The target was a tetratricopeptide repeat protein from an unclassified Marinobacter.

Target sequence: MEAAAGDAEAQTDLALLFLDADKPDLGLHWLTLAADQGHPDAMHHLSKLYIQGSGTPQNDSLGLMWLAKAAALGHVIAGEQVTALTRFRKA

Starting antibody Fv, numbered sequentially along each chain: VH: QVQLQQWGAGLLKPSETLSLTCAVYGGSVSDDYWSWIRQPPGKGLEWIGEISHSEPPKYNPSLKSRVTISVDTSKNQFSLKLSSVTAADTAVYYCARSVRTPTVLGIDNWGQGTLVTVSS VL: DVVMTQSPLSLPVTPGEPASISCRSSQSLLDSAELNVLDWYLQKPGQSPQLLIYLVFFRASGVPDRFSGSGSGTDFTLKISRVEAEDVGVYYCMQGLQLPLTFGQGTKVEIK

Structure prediction before any mutation:
Amino acid sequence: MEAAAGDAEAQTDLALLFLDADKPDLGLHWLTLAADQGHPDAMHHLSKLYIQGSGTPQNDSLGLMWLAKAAALGHVIAGEQVTALTRFRKA
Amino acid sequence: QVQLQQWGAGLLKPSETLSLTCAVYGGSVSDDYWSWIRQPPGKGLEWIGEISHSEPPKYNPSLKSRVTISVDTSKNQFSLKLSSVTAADTAVYYCARSVRTPTVLGIDNWGQGTLVTVSS
Amino acid sequence: DVVMTQSPLSLPVTPGEPASISCRSSQSLLDSAELNVLDWYLQKPGQSPQLLIYLVFFRASGVPDRFSGSGSGTDFTLKISRVEAEDVGVYYCMQGLQLPLTFGQGTKVEIK
């Protein structure tokens, strides 16, 4: 199976199936594996799980870290989200 | 952190012009968007309008014909004028910093508030 | 204008118990960046409103982690996991997607 063999796109697709099945803890597992391989869409989805506290206790710091990584790799939506969040967090 | 200090006359007669000023500390009035919001006693919040250094002001359509918001960069201040006041304009008035991006508007700092009473 | 509707309007709570406030918008608050532009404010007695949560999920500086937000589209919730005496006041949701900025009617939280 492509996900079990370490294919990041397949891992992301499998994670989304688990999220659709209301199994966010399994979604988190597969998204983490894909995100650790540098998959920007997986990083973006993983950031949302941490921000929402879905499948994991809510953790804004980890969520923002993964969001910033996705943005740095050119994820367009994540980049726009980082821009918006930066304006609110301005000291 | 940006800090806002506001002042102005607190008691008006009908038909007079409400005039309030807000001073910005810890930042520049040229760098951000600035809003006025009001709250009638015991009631909810109503956004009046916003201004920035580089753009024309934007006003709530409900008040547009009577409202002027201005910025004075030399004093690092912005101001509100509301003409032809009636008892319905009695409220606590707040100045505030608006957060503006291409996709997001919000308010993150509020002044201390000024009660303006319009006598009957 | 986007109409914001809160419920309940009055919420008496027992300290240590959870509390939940609903906010509904007359149209979706989702923007082109997939952000729901919904903020929460707390106005403690005799004070100015203060930003509590922005963009549905994010606590403002100094806001304790017992406050959390959720929701999307038109339906949003603010939760307090364990209410403390200092949490009393009026809570407002606000949409920032389009002008004029509009607020919910407020939810008064008080200790019973």
């Amino acid at each position: 199976m492509e996900a079990a063999a370490g294919d990041a796109e397949a891992q992301t697709d499998l994670a989304l199936l688990f999220l659709d099945a209301d199994k966010p803890d399994l979604g988190l597992h597969w998204l983490t594996l894909a995100a650790d391989q540098g998959h920007p869409d997986a990083m973006h989805h993983l950031s949302k799980l941490y921000i929402q506290g879905s499948g994991t206790p809510q953790n804004d710091s980890l969520g923002l870290m993964w969001l910033a990584k996705a943005a740095a790799l050119g994820h367009v939506i994540a980049g726009e989200q980082v821009t918006a969040l930066t304006r609110f967090r301005k000291a | 952190q940006v800090q806002l200090q506001q002042w102005g006359a607190g008691l008006l007669k009908p038909s007079e012009t409400l005039s309030l000023t807000c001073a910005v500390y810890g930042g520049s009035v040229s760098d951000d968007y600035w809003s006025w919001i009001r709250q009638p006693p015991g009631k909810g919040l109503e956004w009046i309008g916003e201004i920035s250094h580089s753009e024309p002001p934007k006003y709530n359509p409900s008040l547009k014909s009577r409202v002027t918001i201005s910025v004075d960069t030399s004093k690092n201040q912005f101001s509100l004028k509301l003409s032809s006041v009636t008892a319905a304009d009695t409220a606590v008035y707040y100045c505030a910093r608006s957060v503006r991006t291409p996709t997001v508007l919000g308010i993150d700092n509020w002044g201390q508030g000024t009660l303006v009473t319009v006598s009957s | 204008d986007v109409v914001m509707t809160q419920s309940p309007l009055s919420l008496p709570v027992t300290p240590g118990e959870p509390a939940s406030i609903s906010c509904r918008s007359s149209q979706s608050l989702l923007d082109s960046a997939e952000l729901n532009v919904l903020d929460w404010y707390l106005q403690k007695p005799g004070q100015s409103p203060q930003l509590l949560i922005y963009l549905v999920f994010f606590r403002a500086s100094g806001v304790p982690d017992r406050f959390s937000g959720s929701g999307s589209g038109t339906d949003f919730t603010l939760k307090i996991s364990r209410v403390e005496a200092e949490d009393v006041g009026v809570y407002y949701c606000m949409q920032g997607l389009q002008l004029p900025l509009t607020f919910g009617q407020g939810t008064k939280v008080e200790i019973k």

Every structure and binding outcome here was predicted, and nothing was measured.

## Trial 1: D32Y + A33L

Heavy-chain D32Y + light-chain A33L altered two CDR1 loops. D32 had formed a salt bridge with target R87, while A33 lay against target E80 and hydrogen-bonded through its backbone to Q81. Predicted binding was much weaker, with no reliable bound arrangement. Tyrosine could not preserve the charge pair, a plausible cause, but neither replacement was tested alone.

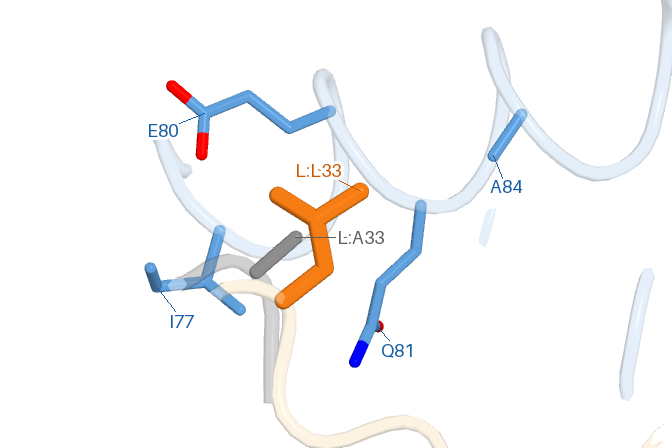
Light-chain A33L near target I77, E80, Q81 and A84, with the old side chain gray, the new one orange and target residues blue. Only one of the repeated predictions is pictured each time, with dashes for its possible hydrogen bonds; only those that persist from model to model count as bonds in the text.

## Trial 2: D39N

Light-chain D39N replaced a CDR-L1 aspartate that only grazed target F88. The variant ranked higher and became the template, the design on which further replacements were made. Asparagine made the same marginal contact, so the benefit may have come from removing a charge beside a hydrophobic ring.

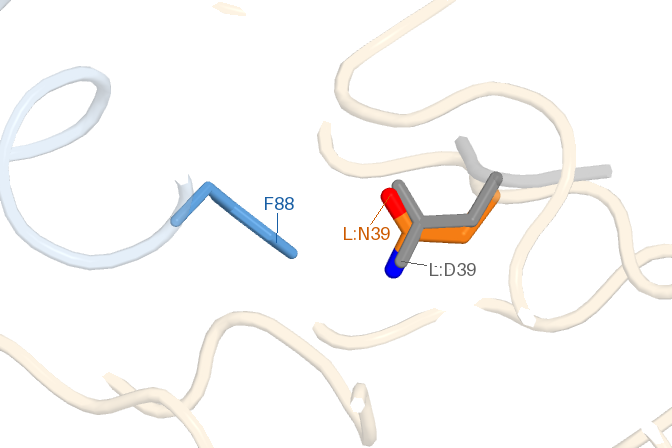
Light-chain D39N beside target F88.

## Trial 3: P102K

Heavy-chain P102K changed a CDR-H3 proline with no consistent target contact. It was predicted to be harmless but was not kept. Lysine found no lasting partner either, suggesting that this position contributed little to recognition.

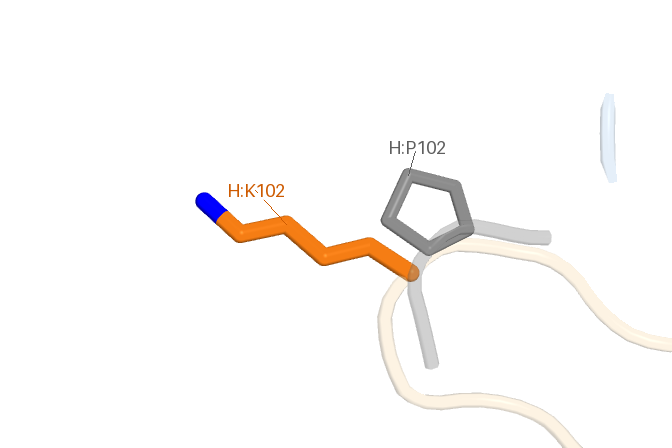
Heavy-chain P102K, with no target residue near enough to draw.

## Trial 4: V99A

Heavy-chain V99A shortened a CDR-H3 side chain that rested against target R87 and F88. It was expected to reduce affinity sharply. Alanine still reached F88 but lost R87, so valine's two methyl branches probably filled space that mattered.

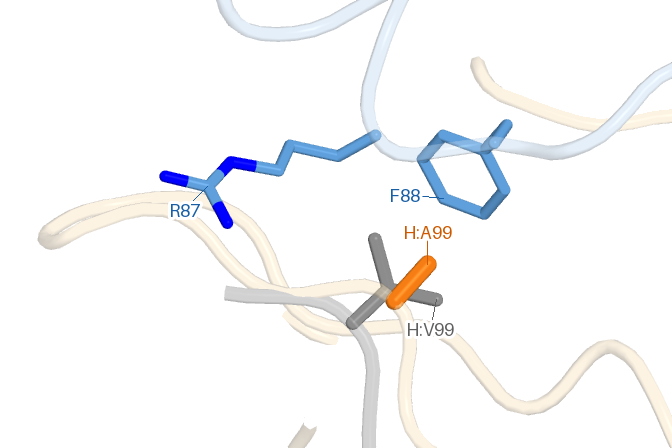
Heavy-chain V99A beside target R87 and F88.

## Trial 5: F57Y

Light-chain F57Y added a hydroxyl to a CDR-L2 ring lying against target I51 and Q52. Predicted binding was essentially unchanged, and the template stood. Tyrosine kept both contacts, suggesting that the shared ring did the work.

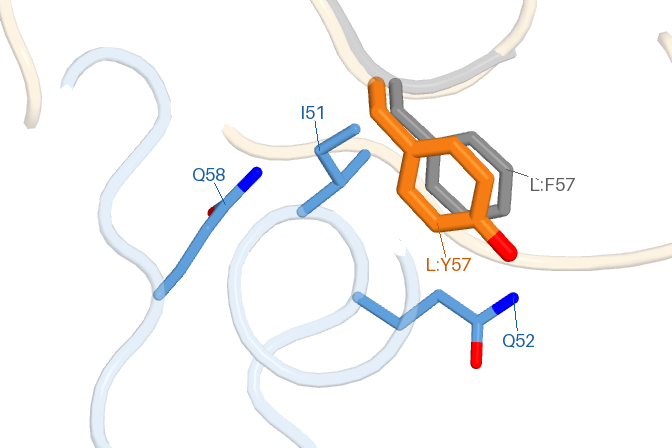
Light-chain F57Y near target I51, Q52 and Q58.

## Trial 6: F58S

Light-chain F58S removed the neighboring ring, which had contacted target I51, L64 and L85. Predicted binding was stronger, and this variant became the template.

Serine only brushed target I51, Q58, D60 and L85. However, light-chain L55 gained contact with target A84, and light-chain R59 formed a hydrogen bond to target Q58. Despite its hydrophobic partners, the bulky ring may have kept the surrounding loop from settling against the target.

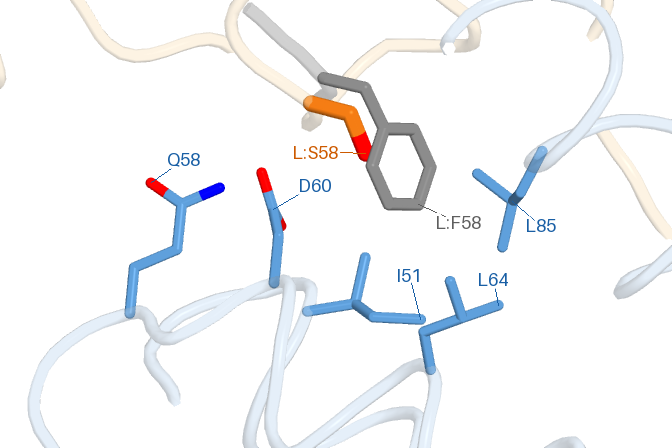
Light-chain F58S among target I51, Q58, D60, L64 and L85.

## Trial 7: R97Q + D108G

Heavy-chain R97Q + D108G removed two charges at the base of CDR-H3. In the template, R97 hydrogen-bonded to the backbone of target K90, and D108 lightly touched target R87 and F88. The pair was expected to enhance affinity and was carried forward.

Q97 lay against target A91, G108 grazed it, and heavy-chain V104 gained contact with target A84. R97 had been near the positive charge of K90 in the starting design, so reduced repulsion may have helped, as may glycine's flexibility. The two contributions could not be separated.

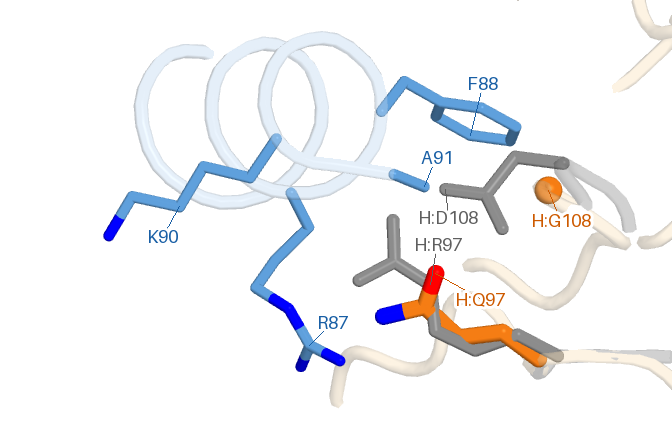
Heavy-chain R97Q + D108G near target R87, F88, K90 and A91.

## Trial 8: Q97F + N39W

Heavy-chain Q97F + light-chain N39W introduced two aromatic rings. Q97 had contacted target A91, and N39 by now sat firmly against target F88. The variant ranked far lower.

W39 retained F88, but F97 scarcely reached A91. Light-chain L51 and L55 both lost F88, and heavy-chain V104 lost target A84. Crowding around F88 was a likely explanation, though neither replacement could be blamed individually.

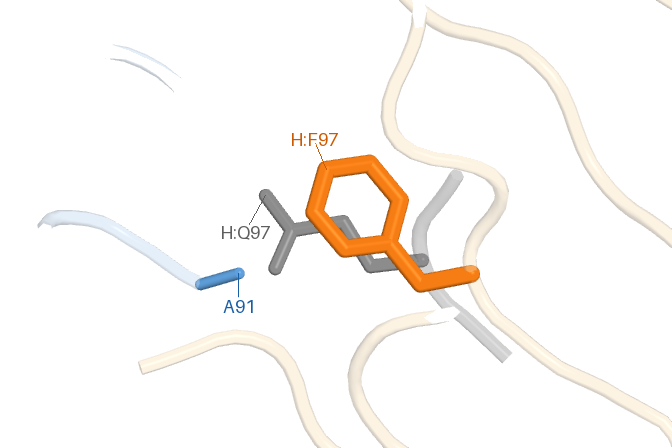
Heavy-chain Q97F beside target A91.

## Trial 9: R100D

Heavy-chain R100D reversed the charge of a CDR-H3 residue whose backbone hydrogen-bonded to target R87. It was predicted to be very harmful, and no dependable complex emerged. Aspartate has the same backbone groups and might seem a good partner for R87, so the contacts did not explain the result. Arginine may have supported the loop's shape.

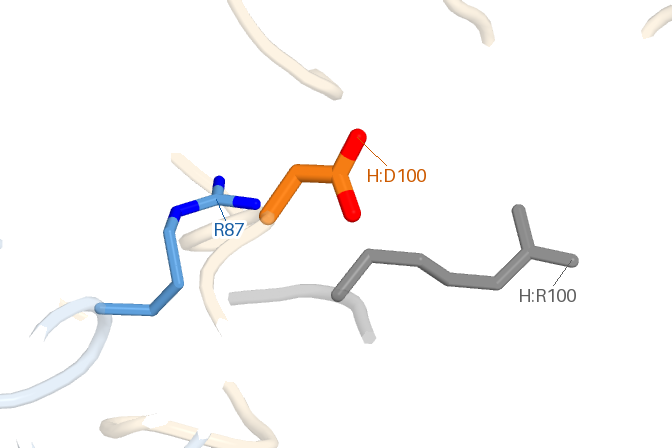
Heavy-chain R100D overlaid on the template's pose, beside target R87.

## Trial 10: A33Y

Light-chain A33Y enlarged the alanine that touched target E80 and made a backbone hydrogen bond to Q81. It ranked about level with the template and was not adopted.

Tyrosine kept both interactions and added target I77. Light-chain E34 gained a salt bridge with target K48, while heavy-chain V104 lost target A84. These gains and losses may have offset each other.

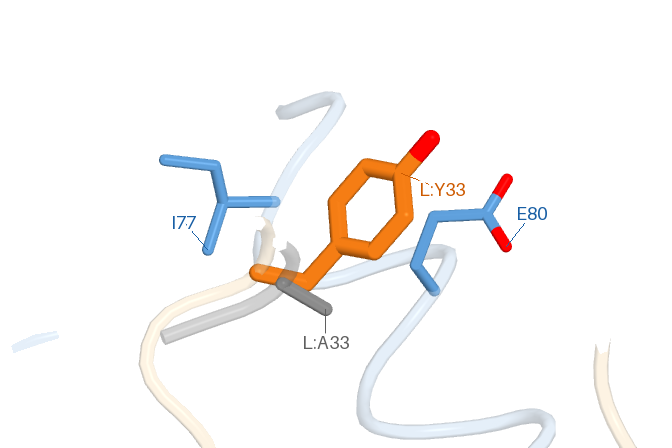
Light-chain A33Y beside target I77 and E80.

## Trial 11: N39M

Light-chain N39M put a flexible, nonpolar side chain where asparagine met target F88. It was predicted to be harmless, and asparagine stayed. Methionine maintained that contact, although heavy-chain V104 lost target A84. Asparagine's polar amide was apparently dispensable.

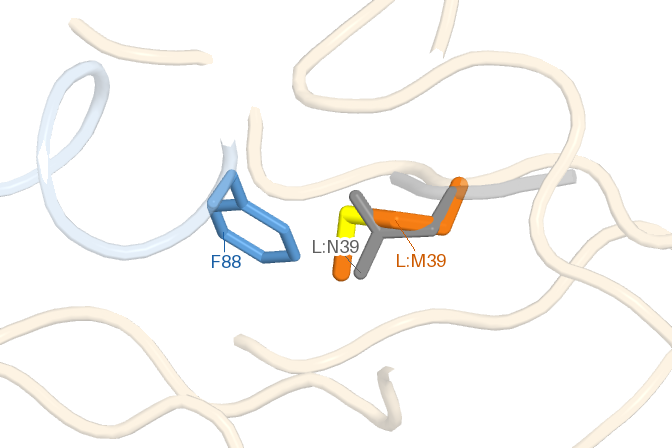
Light-chain N39M beside target F88.

## Trial 12: V99T

Heavy-chain V99T exchanged a methyl for a hydroxyl in the valine contacting target R87 and F88. Predicted binding was far weaker, and the complex could not be modelled with confidence. Because threonine nearly matches valine in shape, the site probably required nonpolar character as well as size.

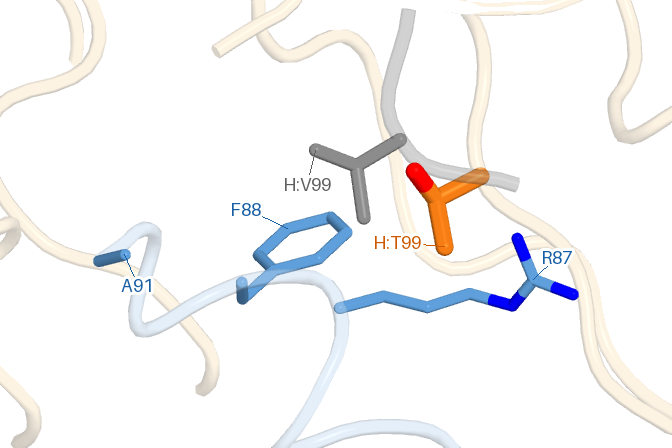
Heavy-chain V99T near target R87, F88 and A91.

## Trial 13: N39V

Light-chain N39V placed a branched, nonpolar residue at asparagine's contact with target F88. Expected affinity hardly changed, and the template was retained. Valine also rested against F88, suggesting that several uncharged side chains of moderate size could serve.

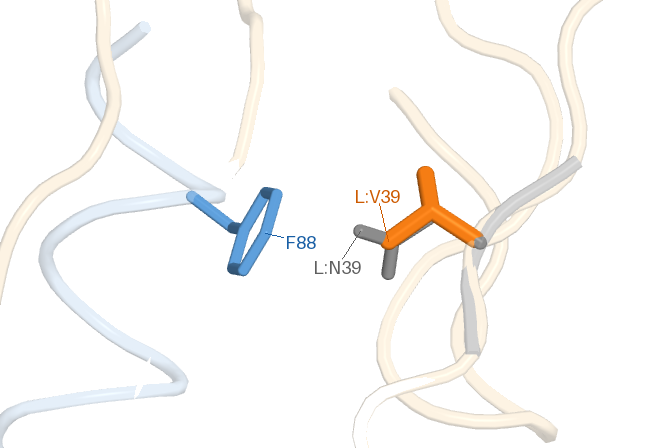
Light-chain N39V beside target F88.

## Trial 14: A33W

Light-chain A33W installed a still larger ring at the alanine beside target E80 and Q81. The variant ranked about the same and was set aside.

Tryptophan preserved the E80 contact and the backbone bond to Q81 and reached target V76 and I77, while heavy-chain V104 again lost target A84. This tolerance of bulk made D32Y the likelier source of harm in trial 1, although leucine and the earlier template might have behaved differently.

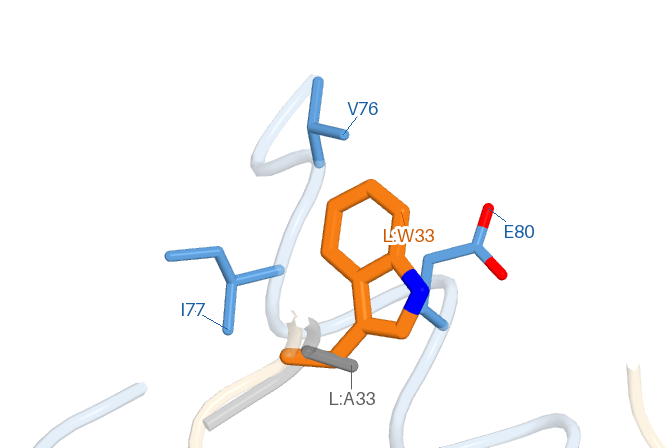
Light-chain A33W near target V76, I77 and E80.

## Trial 15: V99A

Heavy-chain V99A was repeated on the current template, where valine still contacted target R87 and F88. It ranked lower, though less severely than in trial 4, and was discarded.

Alanine again lost R87, and heavy-chain V104 and light-chain L51 both lost target F88. A new backbone-to-backbone hydrogen bond between heavy-chain N109 and target A91 did not compensate. Valine appeared to support its neighbors' contacts as well as its own.

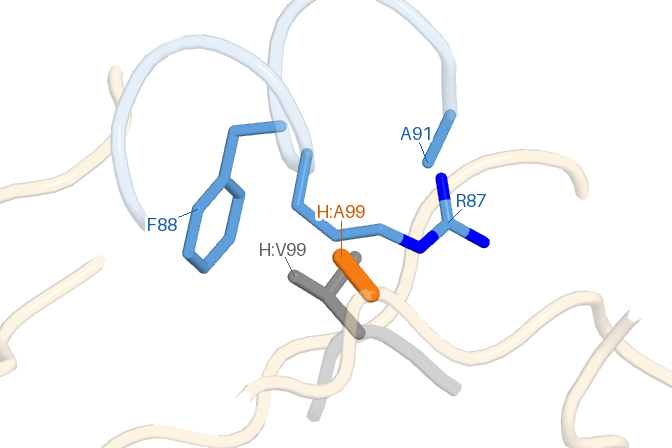
Heavy-chain V99A near target R87, F88 and A91.

## What the predictions favored

The best design was the template from trial 7, carrying heavy-chain R97Q + D108G and light-chain D39N + F58S. It ranked far above the start, with a confidently predicted interface.

Final sequence: VH: QVQLQQWGAGLLKPSETLSLTCAVYGGSVSDDYWSWIRQPPGKGLEWIGEISHSEPPKYNPSLKSRVTISVDTSKNQFSLKLSSVTAADTAVYYCAQSVRTPTVLGIGNWGQGTLVTVSS VL: DVVMTQSPLSLPVTPGEPASISCRSSQSLLDSAELNVLNWYLQKPGQSPQLLIYLVFSRASGVPDRFSGSGSGTDFTLKISRVEAEDVGVYYCMQGLQLPLTFGQGTKVEIK

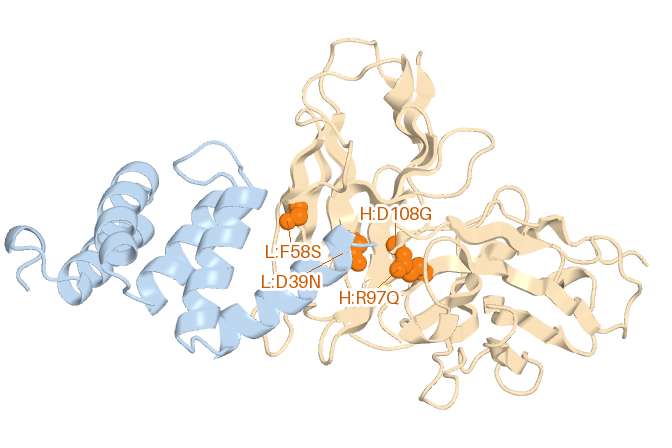
The final complex, with the target pale blue, the binder pale orange and side chains that differ from the start shown as orange spheres.

The modelled interface centered on target R87 and F88. Heavy-chain V99 and V104 and light-chain N39, L51, Y54 and L55 gathered around F88, while heavy-chain D32, V99, R100 and T101 engaged R87. The predictions favored nonpolar valine at heavy-chain 99 and arginine at 100. They also supported keeping the D32 salt bridge and the Q97 + G108 pair, though neither was tested residue by residue.

On the light chain, they favored a moderately sized, uncharged residue at 39 and small serine at 58, with R59 bonding to target Q58. Either phenylalanine or tyrosine suited position 57. Position 33 accepted large rings without predicted benefit, keeping its backbone bond to target Q81.

The changes to avoid were shrinking heavy-chain V99 or making it polar, reversing the charge of heavy-chain R100, and adding aromatic bulk at heavy-chain 97 and light-chain 39 together.